Antibody Fv design against FAD assembly factor SdhE

This site on SdhE, an FAD assembly factor from Alphaproteobacteria, sets two tyrosines among lysines, acids and small polar residues. An antibody must cover the rings while leaving the nearby charges either paired or in water. All structures and effects on binding described here are computed, and none has been tested experimentally.

Target sequence: MSFNSLKKTIKYRVSYSGTKETDILYKRYFINQLDKFNQKDLEDIESLLNQFSDNEIYNFLTSKVIIPLEFKRIFNKILNEK

Starting Fv: VH: QVQLKESGPGLVAPSQSLSITCTVSGFSLADYVLHWVRQPPGKGLEWLGVILFTGSTSYNSALMSRVSISKDNSKSQVFLKMKSLQTDDTAMYYCARDYVDDDYGHRNIDYWGQGTSVTVSS VL: QAVVTQESALTTSPGETVTLTCRSSTGAVASRHHVNWVQEKPDHLFTGLIGGTSNRIPGVPARFSGSLIGDKAALTITGAQTEDEAIYFCALQTPYPVVFGGGTKLTVL

The two are predicted to dock like this:
């Protein structure tokens, strides 16, 4: 799967979430940081977007639910906004 | 020049399957999102589903058990398959292009194919 | 299950400003719904006009504009022309599926 296709798919998926609160977080954590993600990061992000609902991802991003172990690496990177 | 062209069987017997091909030119399927939409005679538009840049799909929930969308970027083709057709599946079938602008991923359905007529005969 | 409602028909005259609206049964239409406006002319000629609620698609005449008015999305034609006689559909992109309105038949007399 090409790097460019992954990047575009993630941008499309996170541009719209159904709630204003989730749209703000998606812009902050995915759209605004998109250029720092490498191929593996984008694959992991697409995987989490395909596996979880927007509400579940919101709960992960706001620390309301414990992040599944297999996604801890990518969430640590997502939440580190440097 | 952007063009989309649907090609299908025209006439299908009830309970059979439908295959429609959307052949595109003037752009790369890797760079755009494609929708399938149908219009029954004298009625409005019904969205069938979408295929994204990576080939990930999403479908109209009322139809998702019967609809499958796939593509072949190298052939510039998008495929719609539907099974278990009935007479109320008679419609014009369209593919439509959706581009995502660079700002916030705004969705813009811009170009449509001419459509292909499918009649499900009793 | 969203139901998207449009005026069934509107009549205008050349040179007039006309506004078509698009309402959702689930609540106020907002920019996050990524409203699209599509024009249908005979025979089944579909052309995108507006995407992302207000983004005029390249090549679309400047007289077409999209906006939000109150709780609804709106397509405004400023200075309608006889060739604008068509059916206009709006589409709301909720998280899945995409929902089309029933279409507005615009007559220009």

Numbering is sequential along each chain. Antibody residues carry VH or VL, and unprefixed residues belong to SdhE. At the start, VH loops surround the helical residue Y12, while VL loops reach the stretch around Y16. Each step alters the parent sequence, the best design so far, and is compared with it.

Step 1, VH V100E + VL H34D, is predicted to bind more weakly. The valine lies against Y12 and the histidine hydrogen-bonds to the S15 backbone, so acids may be costly to bury in their places. The variant has no reliably modeled complex, and its new contacts are unknown.

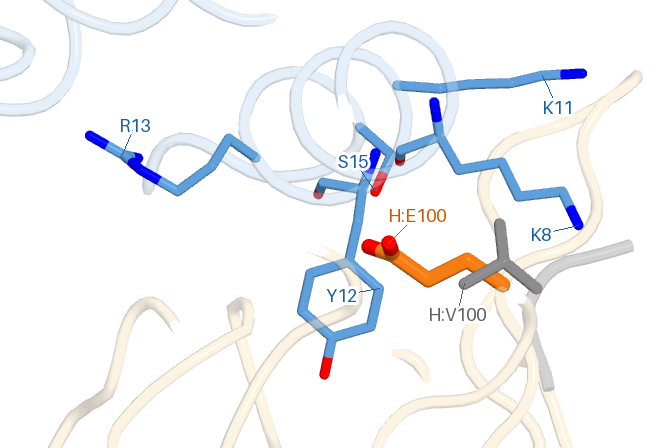
VH V100E overlaid on the parent pose near K11, Y12 and S15, with the old side chain gray, the new one orange and target residues blue. Each close-up shows one of several predicted models, with close polar atoms joined by dashes; the text counts only contacts that most of the models share.

With VH V33F + VH L52E in step 2, predicted affinity decreases. Both original residues touch Y12, and the leucine also meets R13. Added bulk or charge could disturb this nonpolar packing, although the variant's placement is too uncertain to tell.

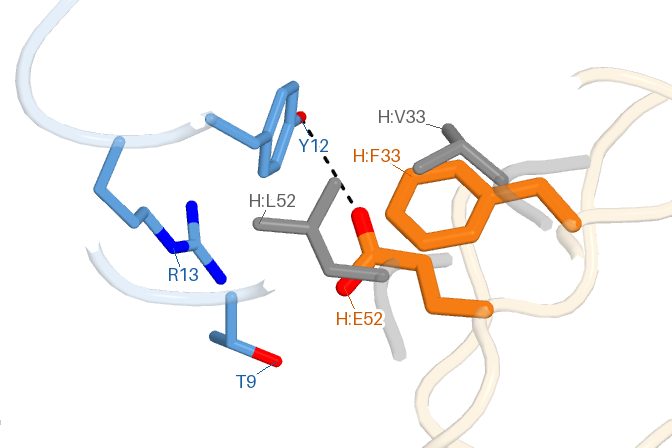
VH V33F + VH L52E beside T9, Y12 and R13.

Step 3 tries VH S56E + VH D101N, and predicted binding is reduced. The serine only grazes E46 and N50, and the aspartate has no stable target contact. Repulsion between the new glutamate and E46 is plausible, but there is no dependable structure to confirm it.

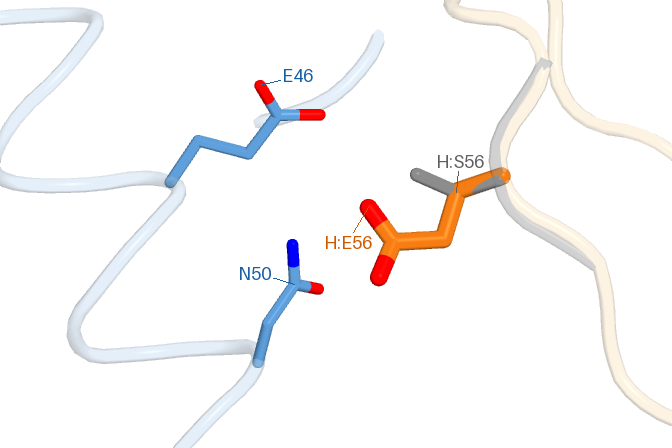
VH S56E overlaid on the parent pose near E46 and N50.

In step 4, VH F53L + VH D103N is expected to reduce affinity. The phenylalanine rests on S5, K8 and T9, whereas the aspartate scarcely reaches K11. Losing the ring seems the likelier cause, though the variant's contacts are unresolved.

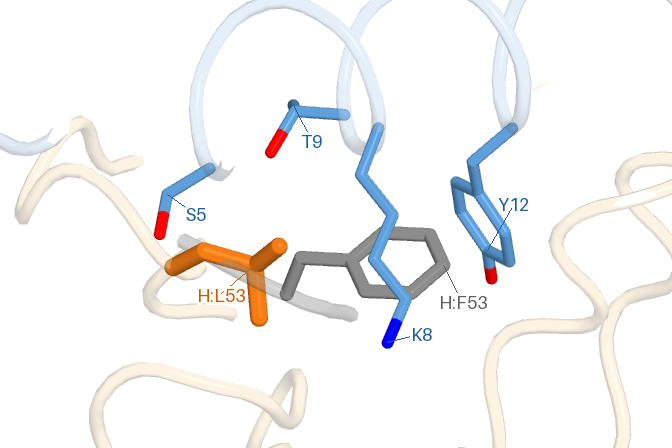
VH F53L with S5, K8, T9 and Y12.

Step 5 introduces VH D102E + VL P95S, and predicted affinity increases greatly. The glutamate keeps the backbone hydrogen bond to K11. The serine gives up proline's packing on Y16 and only brushes S17 and G18. Elsewhere, VL R32 gains contact with K20 and a salt bridge to D23, and VH T54 adds a hydrogen bond to T9. Removing proline may let the loops settle differently, but neither change is tested alone. Both enter the parent sequence.

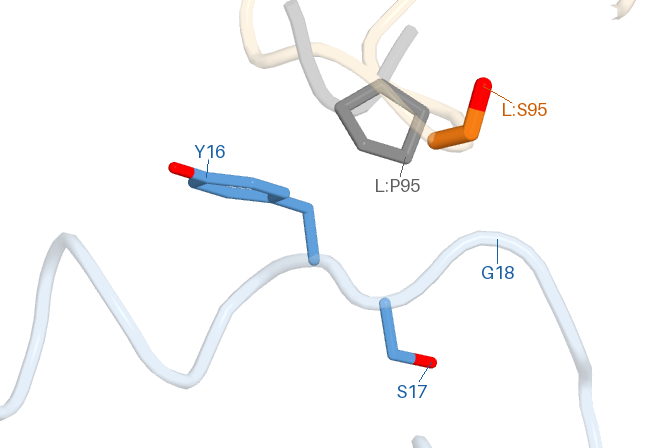
VL P95S beside Y16, S17 and G18.

VH D31E + VH F53G, step 6, is predicted to be severely damaging. In this parent the aspartate only skims K8, while the phenylalanine covers S5 and K8. Glycine removes that cover and may loosen the loop, and the variant has no well-defined binding arrangement.

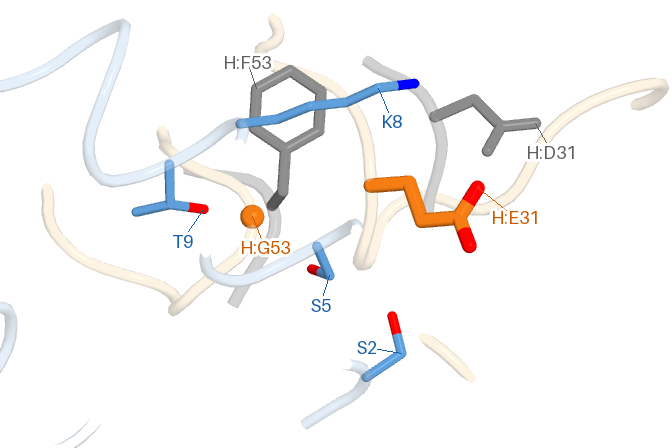
VH D31E + VH F53G near S2, S5, K8 and T9.

Step 7, VH D98R + VL P97I, is predicted to bind far more weakly. The aspartate hydrogen-bonds to Y12 and the proline sits against Y16, so contacts with both tyrosines are at stake. A long, positive arginine probably fits poorly in place of a short acid, but the new geometry is uncertain.

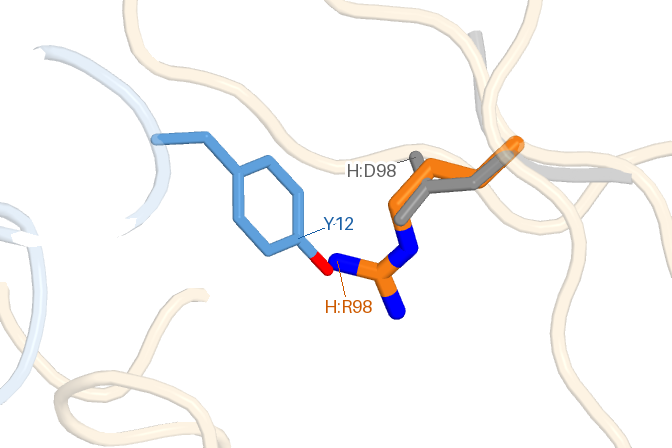
VH D98R overlaid on the parent pose beside Y12.

For VH D31Y alone in step 8, predicted binding is sharply reduced. A small acid near K8 becomes a large neutral ring, and no trustworthy complex emerges. The parent's slight contact hardly explains so large a loss, though crowding or lost charge attraction may contribute.

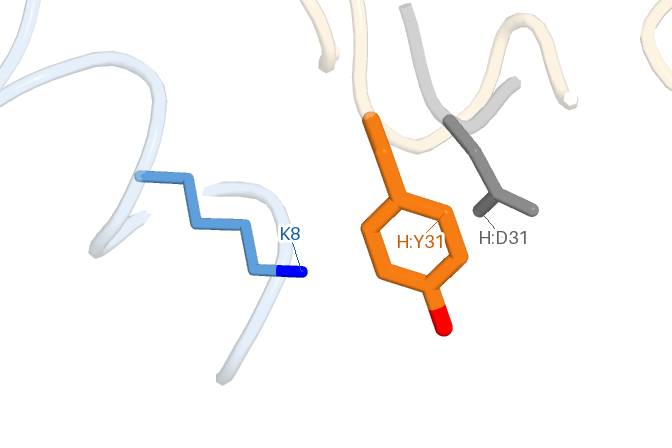
VH D31Y next to K8.

Step 9 makes the single change VH F53I, and predicted affinity decreases steeply. The ring that lies on S5 and K8 is gone, and the isoleucine cannot be placed with confidence. Hydrophobicity alone appears insufficient: a flat ring may fit this helix surface better than a branched chain.

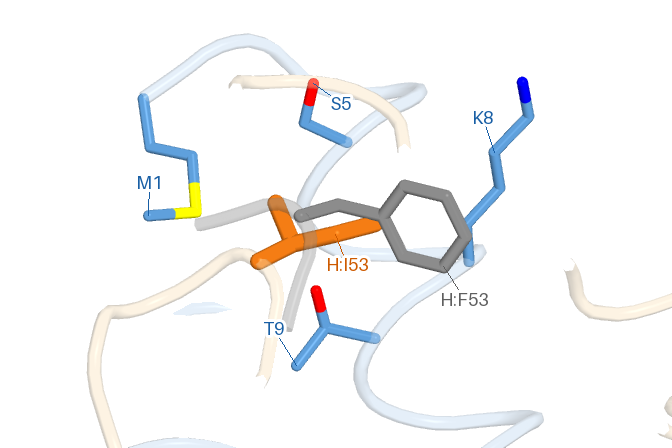
VH F53I with M1, S5, K8 and T9.

In step 10, VH V100F is expected to enhance affinity. Valine packs only against Y12, whereas phenylalanine spans K11, Y12 and S15, suggesting that it fills available space. VH E102 also gains contact with K8 and a salt bridge to K11, and VL Q93 a backbone hydrogen bond to Y16. The packing of VL R32 on K20 and VL P97 on Y16 is lost. The change is carried forward.

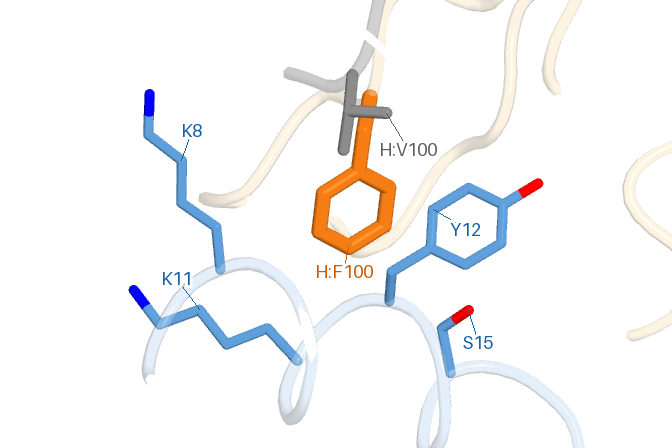
VH V100F among K8, K11, Y12 and S15.

Step 11, VH D31K, is predicted to be damaging. The aspartate forms a salt bridge with K8 in the current parent, while the lysine makes only glancing contact, as expected of like charges. VL R32 regains K20, but VL Q93 loses its bond to Y16.

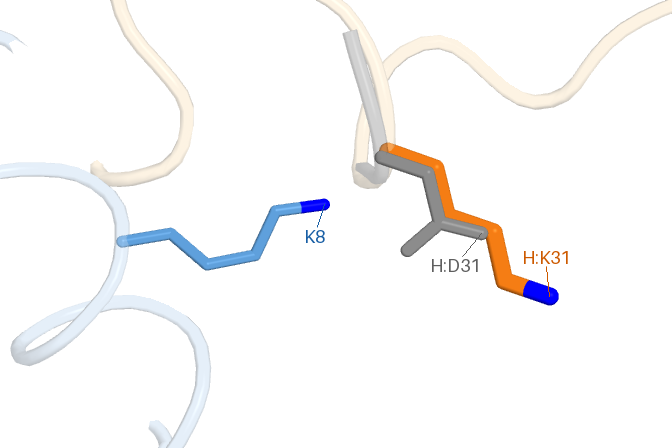
VH D31K next to K8.

With VH L52G + VL R32H in step 12, predicted binding is greatly reduced. Glycine abandons leucine's packing on T9 and Y12, while neighboring VH F53 loses S5 and VH T54 loses its hydrogen bonds to T9. Histidine still touches G18, T19, K20 and D23, but lacks arginine's salt bridge to D23 and bond to the G18 backbone. New hydrogen bonds from VH D31 to K8 and VL S95 to D54 apparently do not compensate.

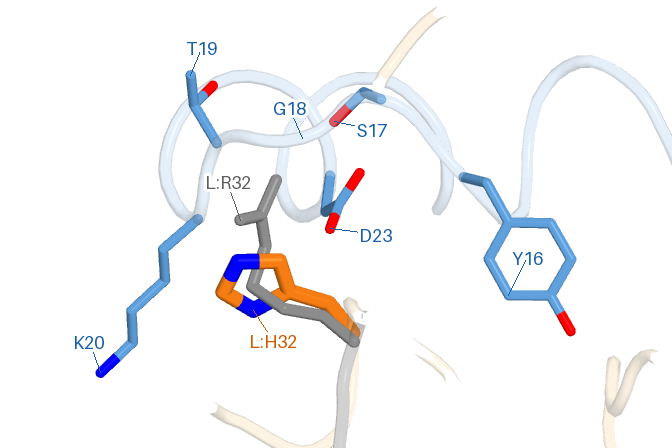
VL R32H near G18, T19, K20 and D23.

Step 13 combines VH D98S + VL R32Q and is predicted to bind much more weakly. Serine preserves both the hydrogen bond and the packing with Y12. Glutamine rests on K20, giving up arginine's contacts with G18, T19 and D23. The missing salt bridge is again a suspect, but VH F100 also loses its packing on K11 and Y12, so either change could be responsible.

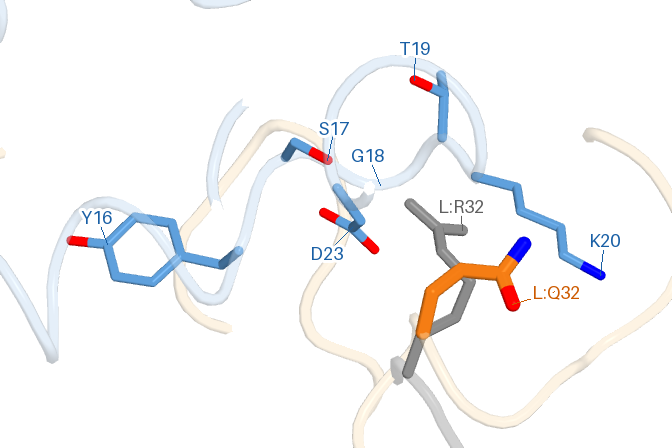
VL R32Q near G18, T19, K20 and D23.

For VH A30T + VH F100L in step 14, predicted affinity decreases. Threonine adds a backbone hydrogen bond to K8 where alanine has no lasting contact. Leucine keeps K11 and Y12 but misses S15, and VH E102 loses its packing on K8. This fits a preference for the broader ring, without isolating it.

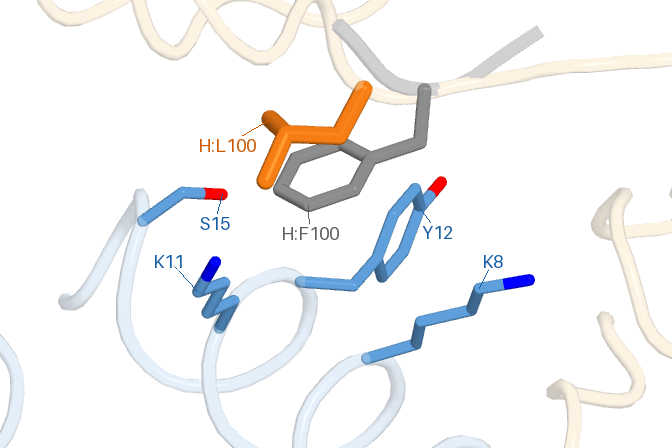
VH F100L among K8, K11, Y12 and S15.

Step 15, VH R107Q + VL Y96R, is predicted to bind more tightly. Glutamine surrenders arginine's hydrogen bonds to S15 and the Y12 backbone, keeping only a faint touch on Y12. The new VL arginine just reaches Y16, where the tyrosine has no steady contact. Elsewhere, VL T94 gains a backbone-to-backbone hydrogen bond with S17, and VL R32 and VL P97 recover K20 and Y16, respectively. However, VL H34 and VL Q93 lose hydrogen bonds, and VH F53 loses T9. These exchanges do not clearly explain the gain. Both changes join the parent sequence.

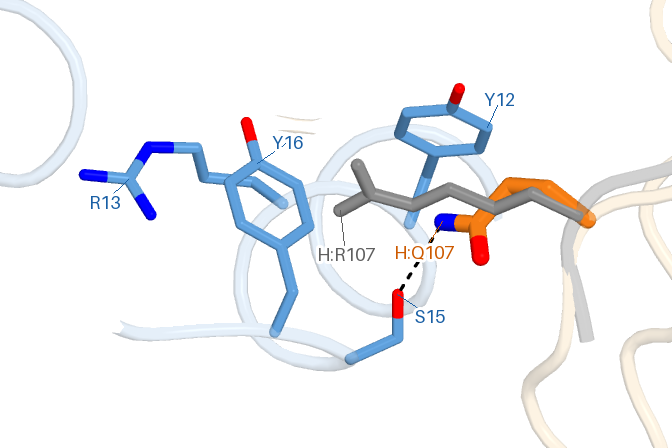
VH R107Q with Y12, R13, S15 and Y16.

In step 16, VH V50A + VH E102F is expected to reduce affinity. Alanine drops a marginal contact with Y12. Phenylalanine spreads over K7, K8, K11 and L34 and makes a backbone hydrogen bond to K11, but forfeits glutamate's salt bridge, while VL T94 loses its bond to S17. Wider packing may be a poor trade for charge pairing among these lysines.

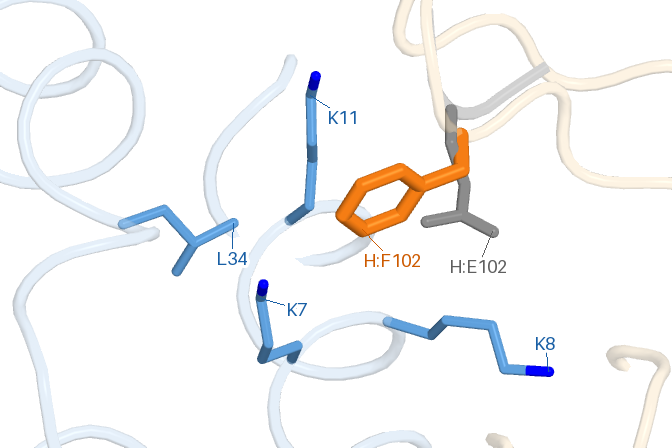
VH E102F near K7, K8, K11 and L34.

The best design overall comes from step 15 and carries VH V100F + VH D102E + VH R107Q + VL P95S + VL Y96R. Its predicted binding is greatly improved over the start, and its interface is modeled with confidence.

Final Fv: VH: QVQLKESGPGLVAPSQSLSITCTVSGFSLADYVLHWVRQPPGKGLEWLGVILFTGSTSYNSALMSRVSISKDNSKSQVFLKMKSLQTDDTAMYYCARDYFDEDYGHQNIDYWGQGTSVTVSS VL: QAVVTQESALTTSPGETVTLTCRSSTGAVASRHHVNWVQEKPDHLFTGLIGGTSNRIPGVPARFSGSLIGDKAALTITGAQTEDEAIYFCALQTSRPVVFGGGTKLTVL

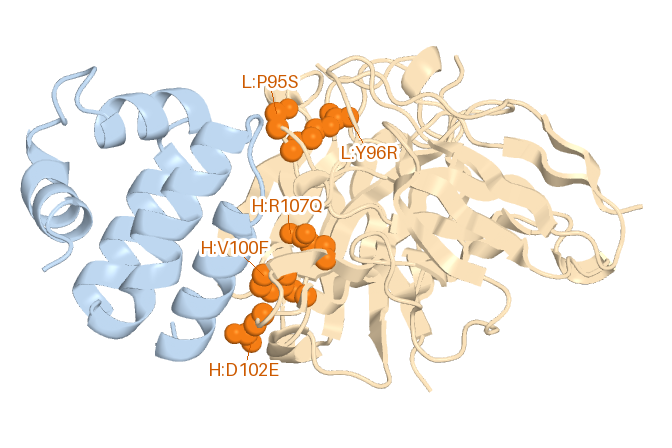
The final complex, with SdhE pale blue, the Fv pale orange and side chains that differ from the start as orange spheres.

The predictions favor a largely nonpolar enclosure for Y12, made by VH V33, VH L52 and VH F100, with hydrogen bonds from VH H35 and VH D98. Single changes support phenylalanine at VH 53 and VH 100. Small hydroxyl side chains suit the adjoining polar patch, where VH T54 bonds to T9 and E46, and VH S56 to E46 and N50. On the target loop, VL Q93 and VL P97 pack against Y16, and the VL T94 backbone pairs with S17.

Around this center, the models favor complementary charges: VH D31 for K8, VH E102 for K11 and VL R32 for D23, although only the first is probed alone. They argue against lysine or tyrosine at VH 31 and against removing either phenylalanine ring. With less certainty, because the changes come in pairs, they also disfavor new acids beside Y12 or E46, glycine in place of the VH packing residues, and giving up a salt bridge for extra surface contact.